User: The target is Glutaredoxin 3: MSWVMMTKPGCNYCTKAKALLKSNNISFSVSDHDTPEKVQRFKDAGYTTFPQIFHDGVRIGGFDDLEQYLEV
The starting design is a 76-residue minibinder: GLPIIIDLRIDRDFNIEFEIRENKRLARSNPRYRRIEREILRLAREARGKSKAERRRIARRIIRLLRELRRIAAAA
Where do they meet?

Advisor: The binder's first strand pairs with the target's backbone at Arg59 and lies against target Val58, Gln68, Tyr69 and Val72. Its second strand reaches target Glu71 and Val72, while its third helix spans from those two residues to target His55, Asp56 and Gly57. All structures and outcomes here come from computation, not from measured affinities. Each mutant edits the binder and is compared with the parent, the best design so far.

User: Can the Asp11 to Glu mutant out-bind the parent?

Advisor: No, it is predicted to fall far short. Binder Asp11 hydrogen-bonds through its backbone to target Gln68, whereas the mutant has no reliable bound arrangement. Glutamate keeps both the backbone and the charge, so that contact does not explain the loss.

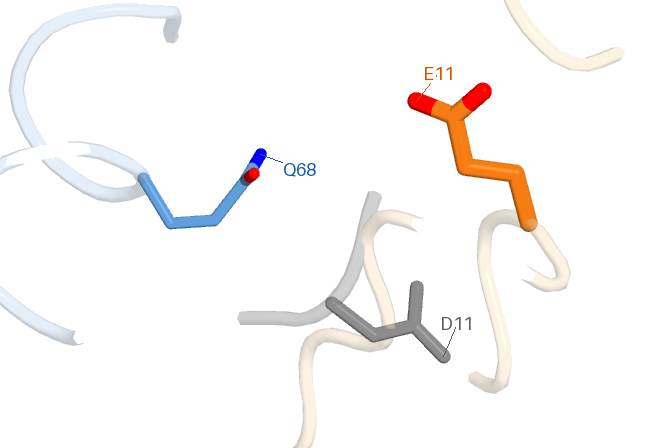
Asp11 to Glu, overlaid on the parent's pose near target Gln68, with the old side chain gray, the new one orange and target residues blue. In every panel, a dashed line is a polar contact in that particular model; the text follows the consensus of the predictions, so the two can differ.

User: Label the mutant with Ile6 to Tyr and Ile10 to Thr as a gain, a loss or neutral for binding.

Advisor: A large predicted loss. In the parent's first strand, Ile6 rests against target Val58, and Ile10 against target Gln68 and Val72. The mutant cannot be placed with confidence. A bulky ring at 6 or a smaller, more polar group at 10 could spoil the fit, but their effects are not separated.

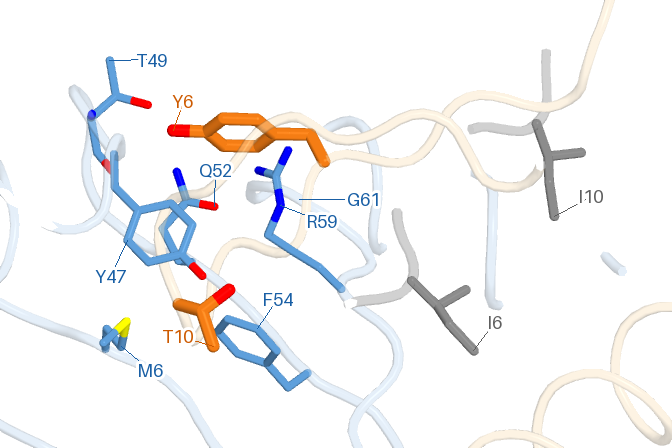
Ile6 to Tyr and Ile10 to Thr on the parent's pose, with target residues including Gln52, Phe54 and Arg59.

User: Does Leu8 to Phe compromise binding relative to the parent?

Advisor: Yes, severely, according to the prediction. Binder Leu8 nestles against target Val58 and Tyr69 while its backbone pairs with target Arg59. With phenylalanine, no convincing complex emerges. Both side chains are hydrophobic, which suggests that the rigid, larger ring fits poorly where the strands meet.

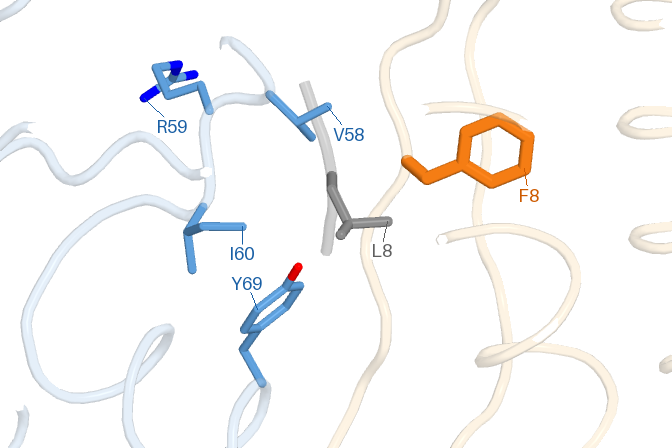
Leu8 to Phe on the parent's pose, beside target Val58, Arg59, Ile60 and Tyr69.

User: Is the Phe14 to Gly mutant a stronger binder?

Advisor: No, it is expected to be much weaker. Phe14, on the binder's second strand, covers target Glu71 and Val72, and without it the placement becomes uncertain. Glycine removes that packing surface and may also loosen the strand.

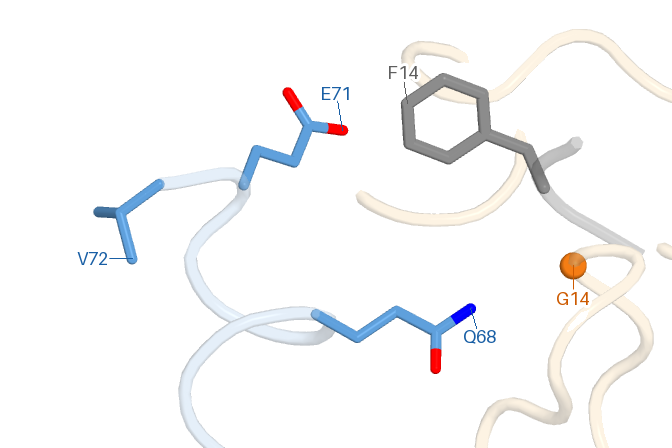
Phe14 to Gly, with target Gln68, Glu71 and Val72.

User: Tell me if Ile63 to Gly with Arg67 to Lys compromises binding.

Advisor: Yes, predicted binding is badly compromised. From the binder's third helix, Ile63 contacts target Tyr69 and Val72, while Arg67 lies against target His55 and forms a salt bridge with target Asp56. The mutant lacks a dependable pose. Lysine keeps the charge, so glycine, which sheds packing and tends to destabilize helices, is a plausible culprit, though neither edit is tested alone.

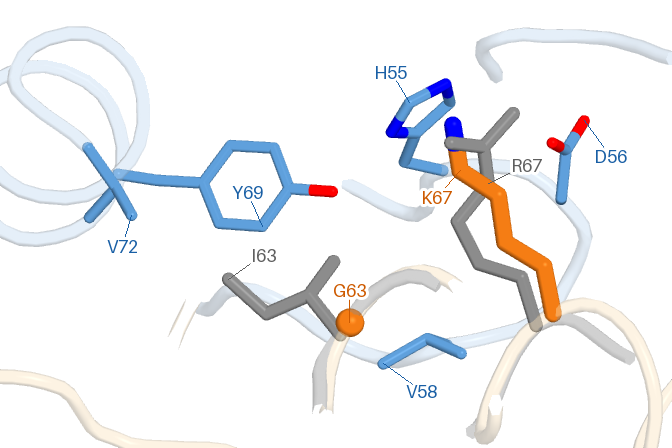
Ile63 to Gly and Arg67 to Lys on the parent's pose, with target His55, Asp56, Tyr69 and Val72.

User: Is binding better after Leu8 to Val and Arg60 to Tyr, or not?

Advisor: Not better; it is computed to be far worse. Binder Leu8 normally meets target Val58 and Tyr69, and binder Arg60 leans on target Val72 and hydrogen-bonds to its backbone. The mutant's docking is unresolved. Valine may be too short, or tyrosine unable to replace that bond, or both.

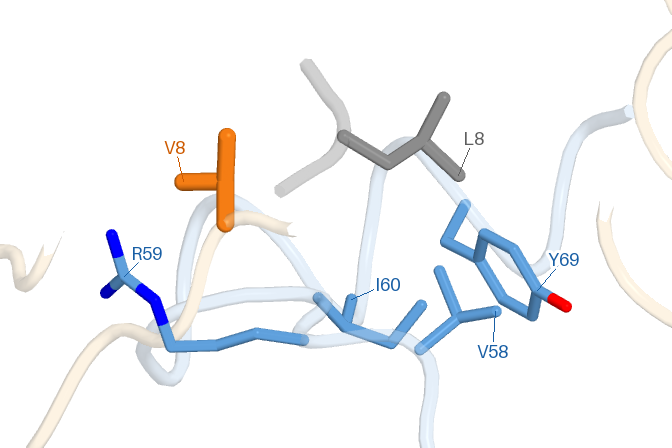
Leu8 to Val on the parent's pose, with target Val58, Arg59, Ile60 and Tyr69.

User: Can the mutant with Ala27 to Val and Leu41 to Tyr out-bind the parent?

Advisor: Yes, the prediction says it can, and it becomes the new parent. Positions 27 and 41 sit in the binder's first and second helices, and neither holds a lasting contact with the target before or after. The contacts therefore leave the gain unexplained. An effect on the binder's own fold is possible, from either edit or both.

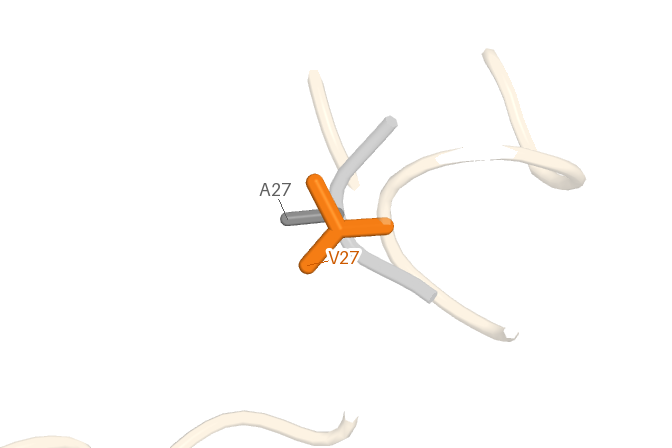
Ala27 to Val, with no target residue near enough to draw.

User: Is Ala59 to Met a gain, a loss or neutral for binding?

Advisor: A predicted loss, so alanine stays. In the binder's third helix, Ala59 only grazes target Val72. Methionine presses against it, and binder Ile10 picks up contact with target Tyr69. More contact does not help here, perhaps because the longer side chain crowds a residue that is already well surrounded.

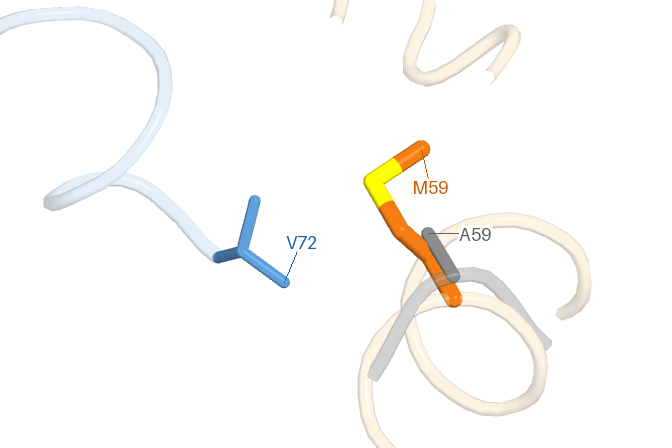
Ala59 to Met, beside target Val72.

User: Does Arg67 to Asp compromise binding relative to the parent?

Advisor: Yes, modelled binding drops sharply. Binder Arg67 pairs its positive charge with target Asp56. Aspartate still touches that residue but puts negative beside negative, and it loses contact with target His55. Binder Ile10 also loses its packing against target Gln68. Trading a salt bridge for repulsion is the likely cause.

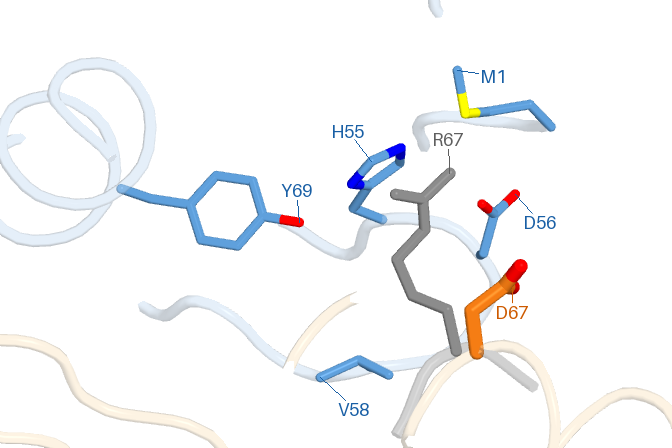
Arg67 to Asp, with target His55, Asp56, Val58 and Tyr69.

User: Is the mutant with Asp11 to Asn and Phe14 to His a stronger binder?

Advisor: No, it is predicted to be far weaker. The parent uses these positions to bond with target Gln68 and cover target Glu71 and Val72, while the mutant yields no trustworthy complex. Histidine is smaller and more polar than phenylalanine and may cover the valine poorly, but the edit at 11 could also contribute.

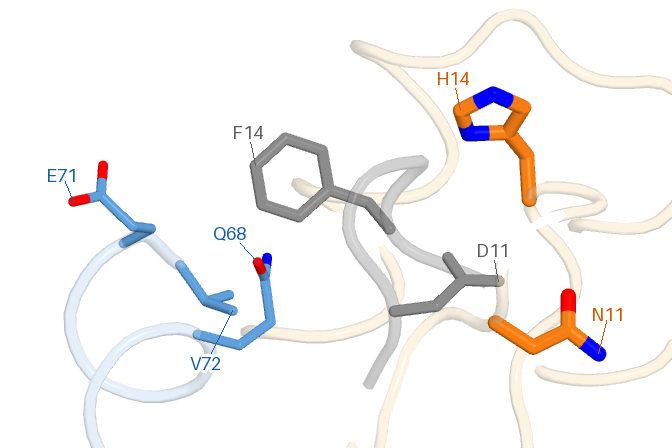
Asp11 to Asn and Phe14 to His on the parent's pose, with target Gln68, Glu71 and Val72.

User: Tell me if Arg70 to Phe compromises binding.

Advisor: It doesn't; it strengthens predicted binding, and Phe70 joins Val27 and Tyr41 in the parent. Arg70, in the binder's third helix, touches target Gly57 and hydrogen-bonds to its backbone. Phenylalanine gives up that bond but lies across both Asp56 and Gly57 of the target loop. Glycine leaves its backbone exposed, which may offer a good seat for a flat ring.

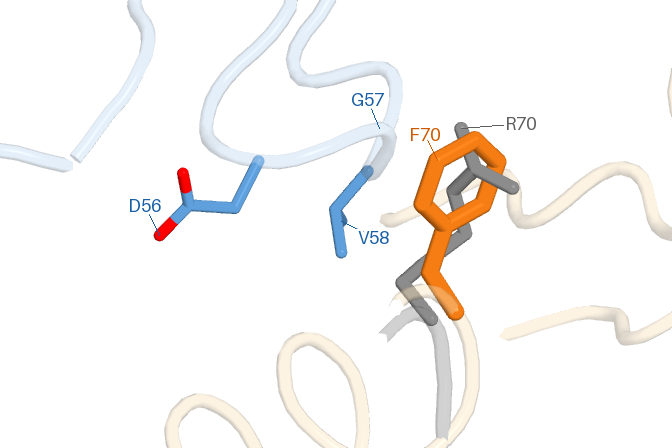
Arg70 to Phe, with target Asp56, Gly57 and Val58.

User: Is binding better after Phe14 to Tyr and Arg67 to Val, or not?

Advisor: No, it is expected to be worse, and neither edit is kept. Binder Tyr14 retains contact with target Val72 but loses target Glu71. Binder Val67 still touches target Asp56, without the salt bridge or the contact with target His55. Either set of losses could account for the decline.

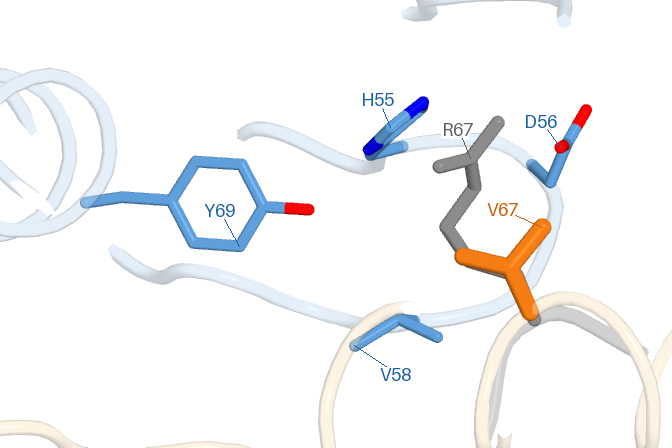
Arg67 to Val, with target His55, Asp56, Val58 and Tyr69.

User: Can the Arg71 to Lys mutant out-bind the parent?

Advisor: No, they tie in the prediction, so the parent stands. Neither side chain at this position in the binder's third helix engages the target consistently. A swap that preserves charge and removes no contact would be expected to matter little.

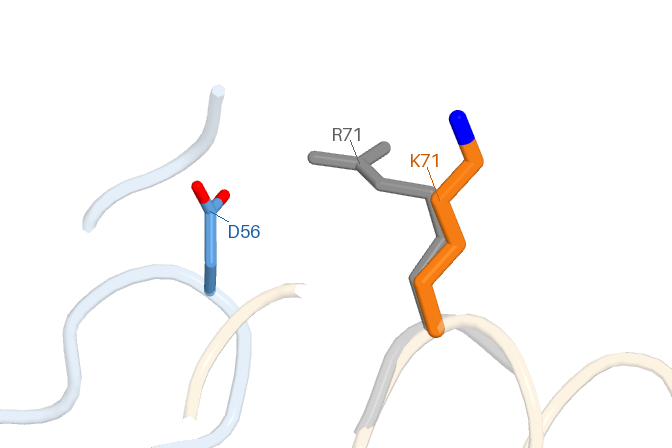
Arg71 to Lys, with target Asp56.

User: Label Ile10 to Glu as a gain, a loss or neutral for binding.

Advisor: A loss, and a large one as computed. Binder Ile10 sits against target Gln68 and Val72, and the glutamate mutant finds no well-defined position on the target. Placing a charge against valine probably costs favorable interactions with water without supplying a partner in return.

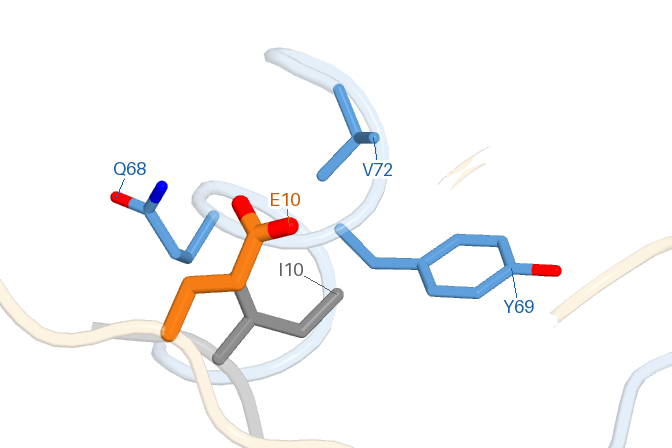
Ile10 to Glu on the parent's pose, with target Gln68, Tyr69 and Val72.

User: Do Arg12 to Lys and Arg60 to Gln together compromise binding?

Advisor: No, predicted binding roughly matches that of the parent, which is retained. Position 12, in a binder loop, only brushes target Gln68 either way. Binder Gln60 reproduces arginine's packing against target Val72 and its hydrogen bond to that residue's backbone. This suggests that a flexible hydrogen-bond donor can serve here without a positive charge.

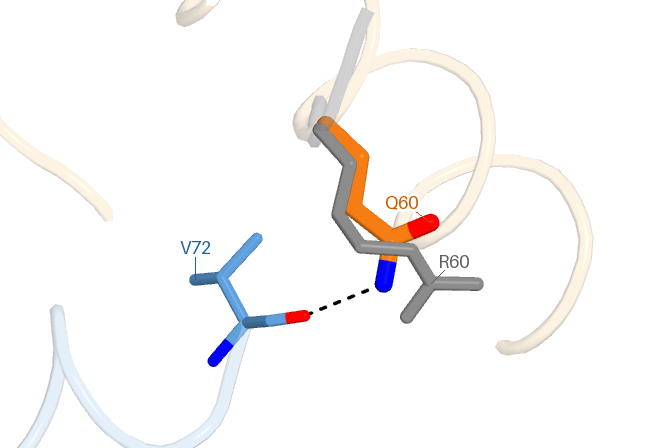
Arg60 to Gln, beside target Val72.

User: Is the Asp11 to His mutant a stronger binder?

Advisor: No, it is modelled to bind about as well, so Asp11 stays. Binder His11 keeps the backbone hydrogen bond to target Gln68, and binder Ile10 gains contact with target Tyr69. A negative charge thus seems unnecessary at 11, though the contacts do not reveal why histidine is tolerated here when glutamate in the starting design is not.

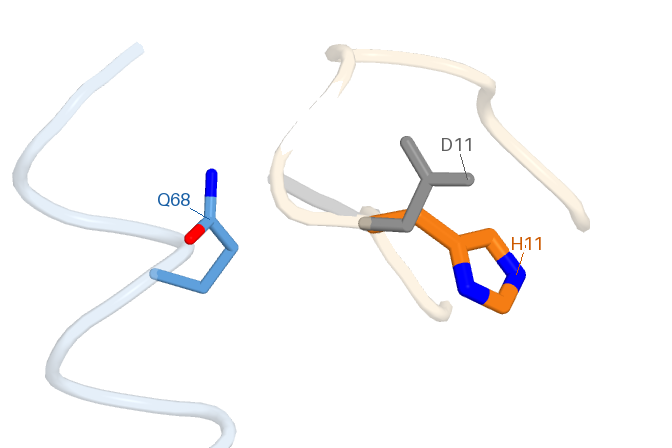
Asp11 to His, beside target Gln68.

User: Which design ranks highest overall?

Advisor: The one carrying Ala27 to Val, Leu41 to Tyr and Arg70 to Phe. Its predicted binding is far better than the starting design's, and its interface is modelled with confidence.

Its sequence is: GLPIIIDLRIDRDFNIEFEIRENKRLVRSNPRYRRIEREIYRLAREARGKSKAERRRIARRIIRLLRELFRIAAAA

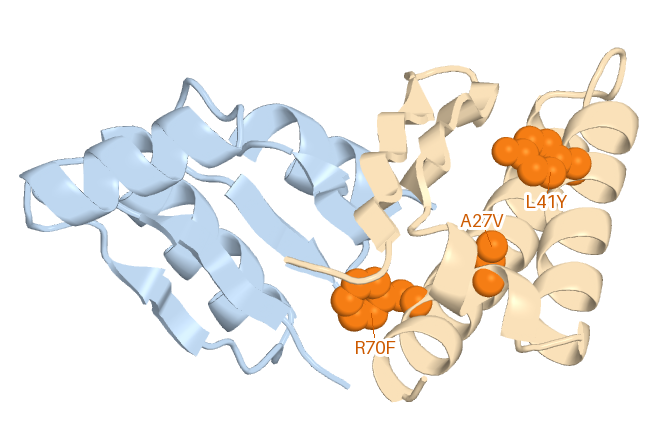
The final complex, with the target pale blue, the binder pale orange and side chains that differ from the start as orange spheres.

User: What does this target want from a binder?

Advisor: The predictions favor a strand that pairs with the backbone of target Arg59, with binder Asp7 forming a salt bridge to the same residue. Aliphatic side chains at binder positions 6, 8 and 10, together with Phe14 and Ile63, cover the patch formed by target Val58, Tyr69 and Val72. Single edits support Leu8, Ile10 and Phe14 most directly; the case for Ile6 and Ile63 rests on contacts and paired edits.

Along the binder's third helix, they favor arginine at 67 opposite target Asp56, an aromatic ring at 70 over target Asp56 and Gly57, and a small residue at 59. Binder Arg56 and either arginine or glutamine at 60 donate hydrogen bonds to the target backbone around Glu71 and Val72. Away from the interface, binder Val27 and Tyr41 are favored as a pair.

In the binder, the predictions argue against phenylalanine at 8, glutamate at 10 or 11, glycine at 14, methionine at 59 and a negative charge at 67.